The starting design is a 115-residue nanobody, set against a lipoprotein with a Yx(FWY)xxD motif. Every structure and outcome here is a computer prediction, and none comes from an experiment.

Target sequence: MLKISSTLKALLTAAALASSGLAFAAEPGMAQDGILTQHSGLTLYTFDKDSGGKSACNDQCAVNWPPLFAEATDKPSGKWTTIKRDDGKMQWAYDGKPVYGYKDDKKAGDKTGDGKGGAWHVVKP

Starting nanobody: EVQLVESGGGLVQAGESLRLSCAASGSISGFARIGWYRQPPGKQREGVAAIIGDGPFGYAESVKGRFAISKANAKNTVYLQMNSLRPEDTAVYYCKVLQRGDEYWGQGTQVTVSS

A model of the two together, with the target as the first chain:
Amino acid sequence: MLKISSTLKALLTAAALASSGLAFAAEPGMAQDGILTQHSGLTLYTFDKDSGGKSACNDQCAVNWPPLFAEATDKPSGKWTTIKRDDGKMQWAYDGKPVYGYKDDKKAGDKTGDGKGGAWHVVKP
Amino acid sequence: EVQLVESGGGLVQAGESLRLSCAASGSISGFARIGWYRQPPGKQREGVAAIIGDGPFGYAESVKGRFAISKANAKNTVYLQMNSLRPEDTAVYYCKVLQRGDEYWGQGTQVTVSS
């Protein structure tokens, strides 16, 4: 059974302070009623044409289906990772698949994009 | 394009509170990430708090339990409530919006906490 001395307490405090600037490794979404949403409750979708962890949804597609954008310094957490889009901007992926909102979803619980074009799907974690 | 103006900074005593405001011009998407960052004297800019849409994204460990981020959609304004301020919270505080993959920064507001 190990006991922590006062000196080790000081070292642990210094290490904790060094890592506190990285506390933004929080996850950008959550499961709500069995589907993946942003914390706001807005639904997240995957696109069937995406492959190999790359987004195929650019230009007008990305206007209609806004990527869940990440910062370059965001760190993976759980099933959440980031990918680089063709234009160099960063996007969140869940379980290896890039995720998007849908422009016509207006409030928490809306999932009006599910099944659109036969290619857009809610994510069931 | 989004323009951001921070306000509410100043000189306060340790243990006191301040509320910072970030007023945004233009439209802020419900998918935007809005955050507060700070740059202490002689140090690199670091994240403080952020939200995505109306939901909290996270807090830096050093401010957790003391600071609260919130958004007033009708005013297009984001707040940082800073309670129990400490001298180490002294920094220039910046508001940032990440929207459609573009980053927009405010000019910063100075917060100085004296012992």

Residues are numbered sequentially along each chain, without an antibody numbering scheme. The nanobody sits mostly on target loops. In CDR1, F31 rests against target Q38, L42, P66 and G101, while R33 forms salt bridges with target E71 and D74. Target E71 also takes a hydrogen bond from framework Y37 and a salt bridge from K96 in CDR3, with the nanobody's like-charged E103 nearby.

In CDR2, A50 lies against target F24, and F57 covers target A26, E27 and P28. In CDR3, L98 lies along target F69, A70 and E71. Target K89 makes a backbone hydrogen bond with the nanobody's R100 and a salt bridge with its D102.

All mutations are in the nanobody. Each variant is built on, and compared with, the best design so far, called the parent.

## What do F31→L and G101→Q do?

The modelled interaction gets weaker, so the parent stays. F31 fits against target Q38, L42, P66 and G101, whereas the nanobody's own G101 only grazes target F69 and K89. The variant cannot be placed reliably, so its contacts are unknown. Losing a broad, flat ring could matter, as could losing a flexible glycine.

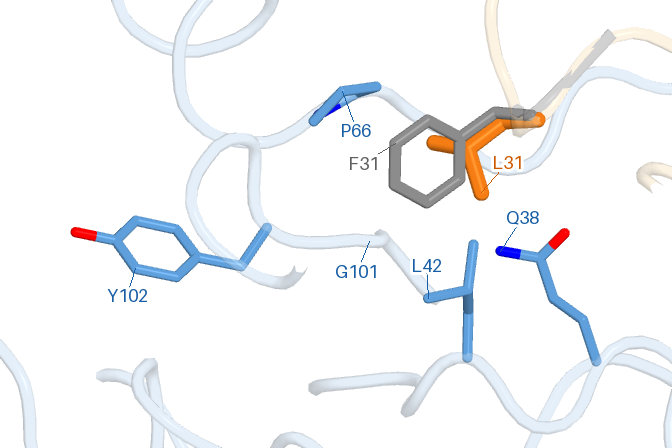
F31→L laid onto the parent's pose near target Q38, L42, P66 and G101, with the old side chain gray, the new one orange and target residues blue. Here and below, any dashes link polar atoms that lie close in one sampled model; a bond that most other predictions lack is treated as absent in the text.

## How about F57→W with R100→Q?

The variant is about as likely to bind, by the model, and the parent is kept. The larger W57 trades target A26, E27 and P28 for H39. Q100 retains the hydrogen bond to target K89, as expected for a backbone contact that needs no arginine side chain.

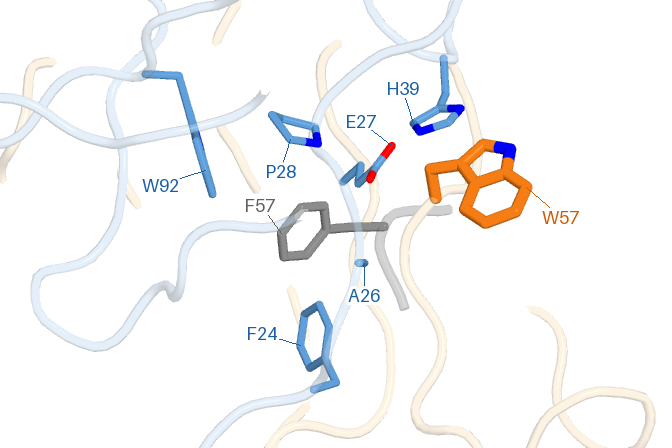
F57→W with target A26, E27, P28 and H39.

## What follows from F31→Y and L98→P?

Binding becomes far less likely, by the model, and both mutations are dropped. No dependable pose emerges. Tyrosine adds a polar hydroxyl to the ring that meets target L42 and P66. Proline constrains the CDR3 backbone and removes the leucine lying along target F69 to E71. Either could be responsible.

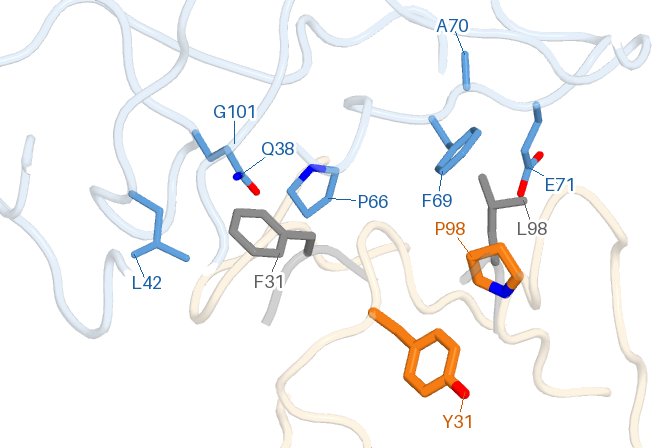
F31→Y and L98→P laid onto the parent's pose, with target L42, P66, F69 and E71.

## Where do G55→S and L98→Y lead?

They weaken the modelled interaction, leaving the parent in place. G55 in CDR2 only brushes target H39 and S40, while S55 presses against H39. Y98 keeps leucine's partners and adds a hydrogen bond to the backbone of target A70. These extra contacts do not explain the decline.

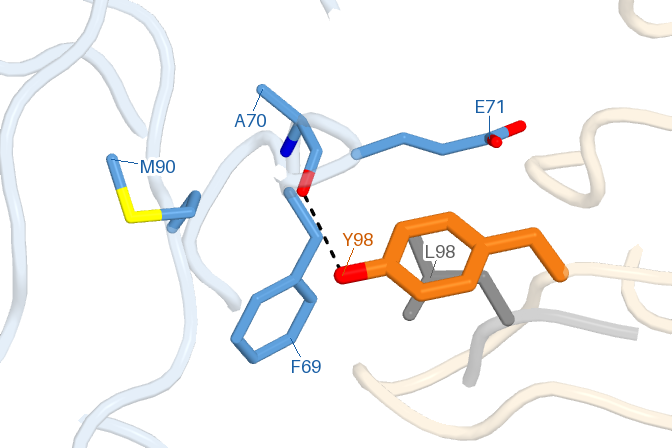
L98→Y with target F69, A70 and E71.

## What happens with G30→P and Y59→Q?

This variant is more likely to bind, by the model, and becomes the parent. P30 in CDR1 lightly touches target Q38 as well as the L42 that glycine reached. In CDR2, Q59 keeps a faint contact with target F24 but loses A23. Proline may steady the loop beside F31, though its effect cannot be separated from glutamine's.

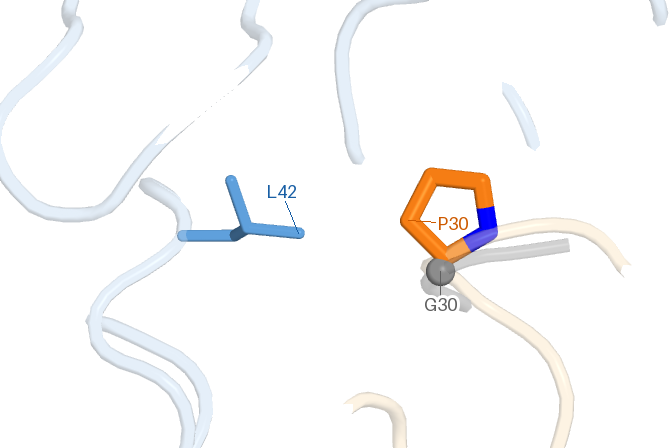
G30→P beside target L42.

## And P56→I with R100→G?

The modelled interaction gets stronger, and both mutations carry forward. Like proline, I56 just skims target H39, and G100 preserves the backbone bond to target K89. The contacts offer no explanation. Perhaps the loops settle more easily, or it helps to remove a positive charge near that lysine.

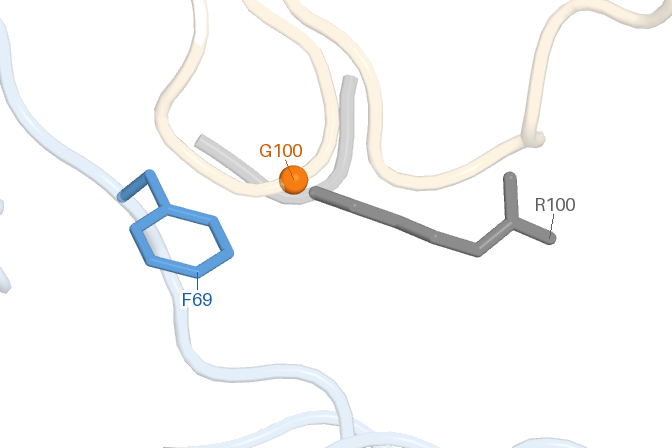
R100→G near target F69.

## What comes of R33→L and I52→L?

The pair is much less likely to bind, by the model, and is discarded. L33 still lies against target E71, but cannot form arginine's salt bridges to E71 and D74. In CDR2, I52's light touches on target Q38, S40 and L68 become firmer contacts from L52 to P28 and L68. The nanobody's L98 also gains contact with target E71. The lost charge pairing is the likeliest cost, apparently outweighing the added packing.

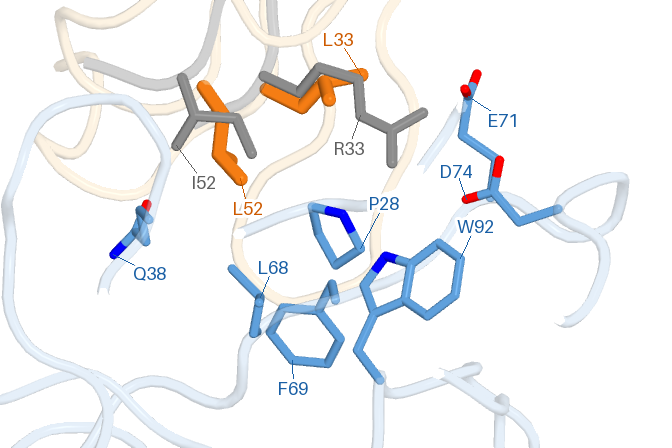
R33→L and I52→L with target P28, L68, E71 and D74.

## How do F31→L and F57→K fare?

The modelled interaction weakens sharply, so the parent stands. In the parent, F31 covers target L42, P66 and G101, and F57 covers target F24, A26, E27 and P28. The variant has no trustworthy pose. It removes both rings and puts a charge where the surface is largely nonpolar, which plausibly undermines two patches at once.

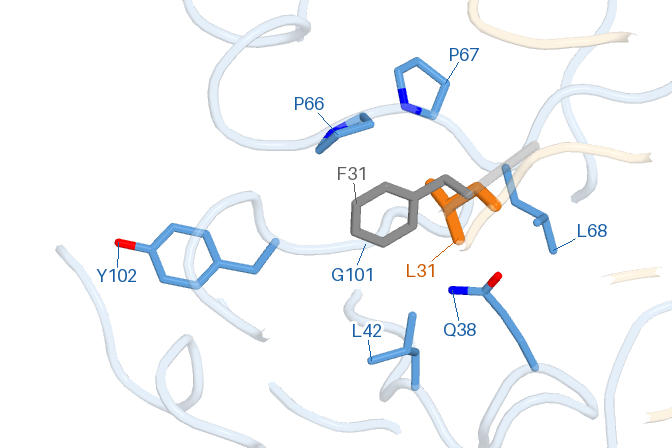
F31→L with target Q38, L42, P66 and G101.

## What about P30→G and G55→N?

By the model, binding is far less likely, and neither mutation is kept. G30 loses proline's light contact with target Q38 and L42. N55 settles against target H39 and hydrogen-bonds to its backbone, but the pose shifts, and F31 loses target P66 and G101. The new bond seems a poor trade for that packing, whichever mutation causes the movement.

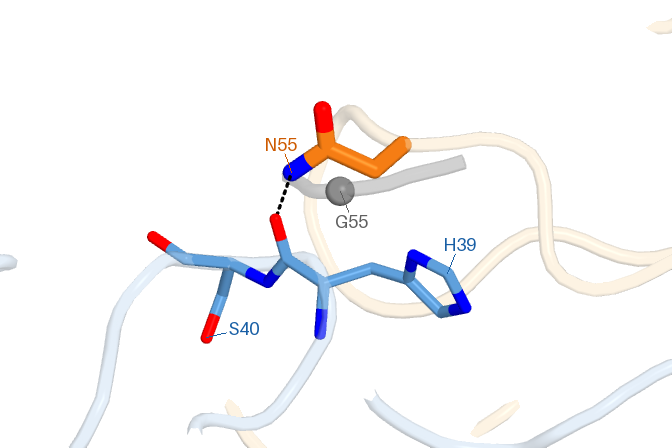
G55→N beside target H39 and S40.

## What do I52→A and G100→A change?

The modelled interaction is weaker, and the parent remains. A52 still grazes target S40 but no longer reaches Q38 or L68. A100 keeps the backbone bond to target K89. Isoleucine may be useful filler despite its light contacts, or alanine may restrict CDR3.

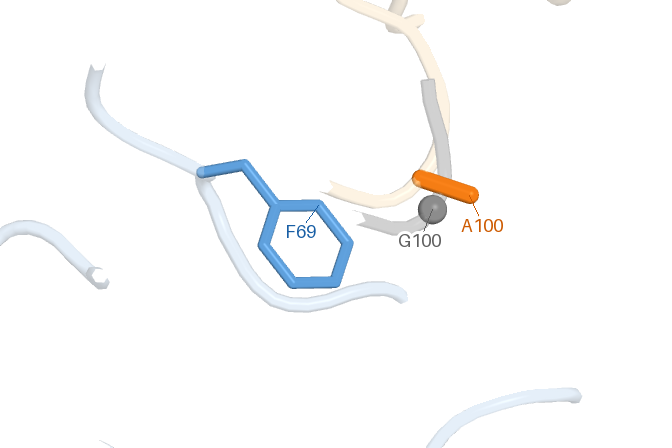
G100→A near target F69.

## What if F31→L comes with A50→P?

The variant is far less likely to bind, by the model, and is set aside. The pose moves, and L31 holds only target P66, losing L42 and G101. P50 still meets target F24, as alanine does. Leucine appears to cover less of the patch than phenylalanine, although proline could also distort the base of CDR2.

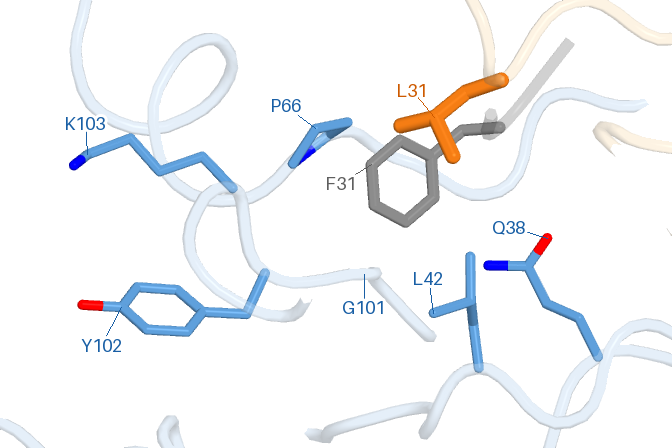
F31→L with target L42, P66, G101 and Y102.

## How do I56→R and G101→E play out?

They make the modelled interaction much weaker, so the parent is unchanged. Both add charge at lightly engaged positions: I56 borders target H39, and the nanobody's G101 borders target F69 and K89. Glutamate might look a natural partner for that lysine, but there is no reliable pose in which to check. CDR3 may need glycine's flexibility here.

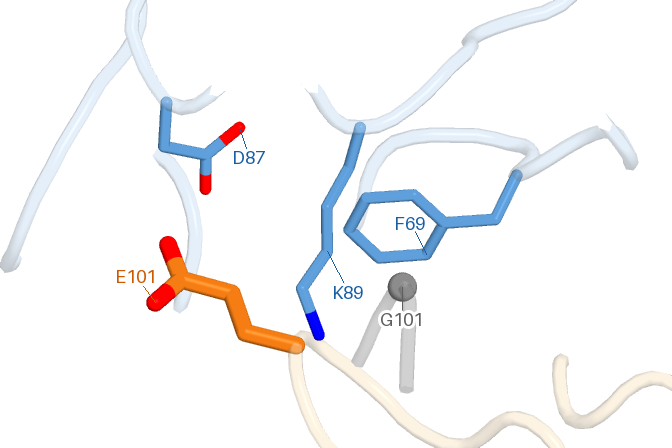
G101→E with target F69, D87 and K89.

## What results from F31→W and G101→W?

The likelihood of binding falls steeply, by the model, and both are rejected. Again the nanobody cannot be placed with confidence. Tryptophan may be too bulky for F31's site by target L42 and P66, for the glycine's spot by target F69 and K89, or for both.

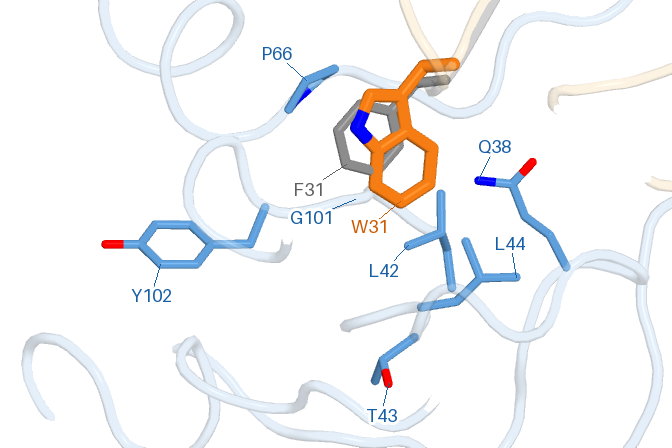
F31→W with target Q38, L42, P66 and G101.

## Where do A32→S and Q59→Y take the design?

The modelled interaction strengthens, making this the new parent. Neither alanine nor serine at CDR1 position 32 has a steady target contact. Y59 restores the original residue and its faint touch on target A23 alongside F24. Elsewhere, the nanobody's Y37 now packs against target E71, and its E103 is no longer close to that like charge. A better fit around E71 may explain the gain, but neither mutation can be credited alone.

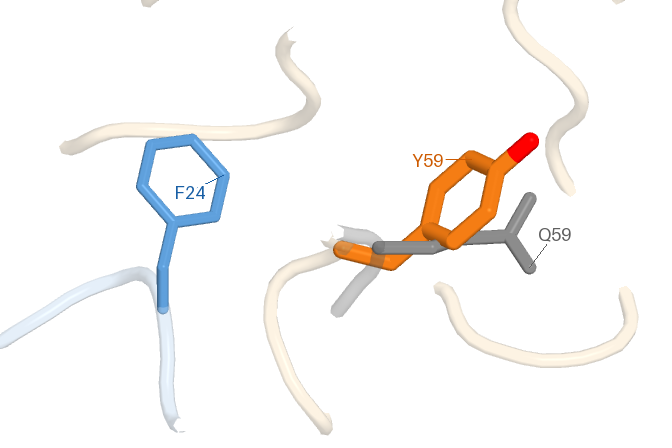
Q59→Y beside target F24.

## What is the effect of R33→H and F57→Y?

This variant is much less likely to bind, by the model, so the parent holds. Shorter and mostly uncharged, H33 loses the salt bridges to target E71 and D74 and only brushes L68 and F69. Y57 keeps target F24 but exchanges P28 and W92 for H39. P30 also loses its packing on target L42, and Y37 on target E71. As with leucine at position 33, the missing salt bridges are a likely cause.

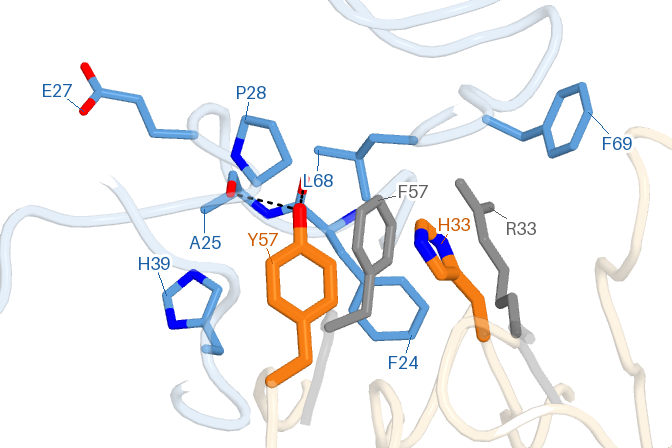
F57→Y and R33→H with target F24, P28, H39, L68 and F69.

## How does F31→L go with G101→V?

The modelled interaction gets far weaker, and the variant is dropped. In this parent, F31 reaches target Y102 and K103 as well as L42, P66 and G101, so there is a broad contact to lose. Branched valine may also cramp CDR3 beside target F69 and K89. Without a credible pose, the two effects stay unresolved.

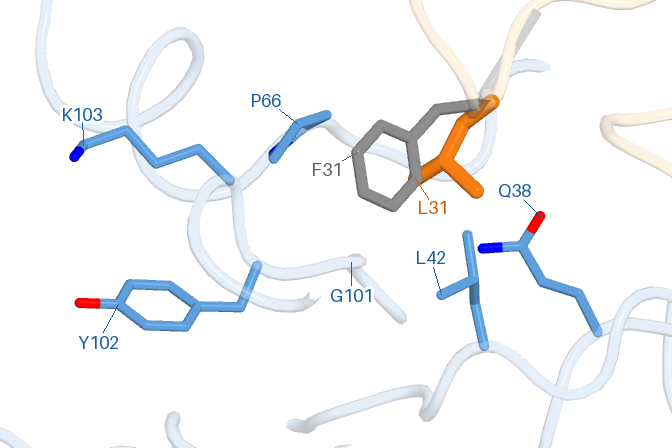
F31→L laid onto the parent's pose, with target L42, P66, G101, Y102 and K103.

## What do G55→D and G100→D bring?

Binding is far less likely, by the model, and the parent is retained. D55 presses on target H39, and D100 keeps the backbone bond to target K89. F31 gains target Q38, but P30 loses target L42 and F57 loses target W92. As with serine and asparagine, a side chain at position 55 meets H39 in a poorer design, hinting that this spot is best left open.

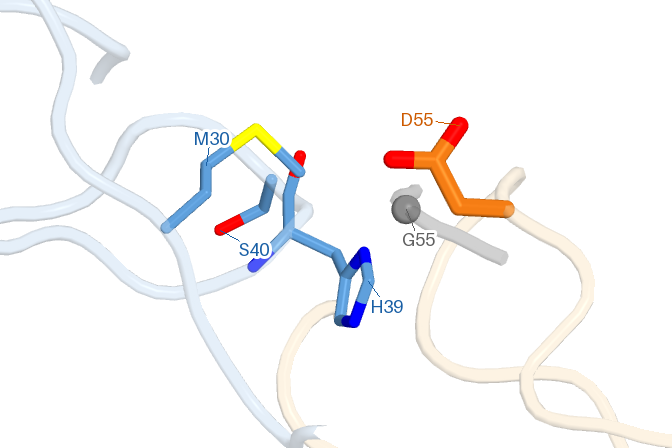
G55→D with target M30, H39 and S40.

## What does this target want?

The best design comes from the A32→S and Q59→Y variant. It differs from the start by G30→P, A32→S, P56→I and R100→G. Its modelled interaction is far stronger than the starting one, and its interface is predicted with confidence.

Final nanobody: EVQLVESGGGLVQAGESLRLSCAASGSISPFSRIGWYRQPPGKQREGVAAIIGDGIFGYAESVKGRFAISKANAKNTVYLQMNSLRPEDTAVYYCKVLQGGDEYWGQGTQVTVSS

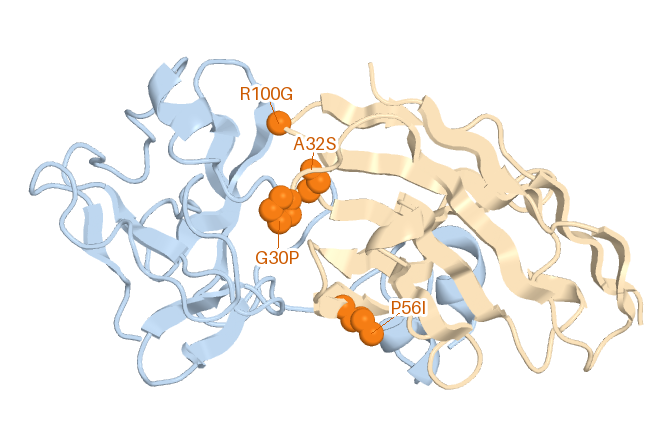
The final complex, with the target pale blue, the nanobody pale orange and side chains that differ from the start as orange spheres.

Because mutations come in pairs, single-residue preferences are inferences. The predictions favor two aromatic anchors. One is F31, against target L42, P66 and G101 to K103, with P30 beside it on L42. The other is F57, against target F24, P28 and W92, although tryptophan there appears tolerable in an early variant. Nonpolar A50 adds contact with target F24, and L98 with target F69 and A70.

The predictions also favor positive charge facing the target's acidic loop. R33 pairs with target E71 and D74, while K96 and the hydrogen-bonding Y37 support E71. Target K89 takes a salt bridge from D102 and a backbone bond from position 100, where the best design has glycine.

The changes to avoid, by the model, are replacing F31, removing R33's charge and adding side chains at the nanobody's G55 or G101. Every variant that does so fares worse, even when it gains a new contact.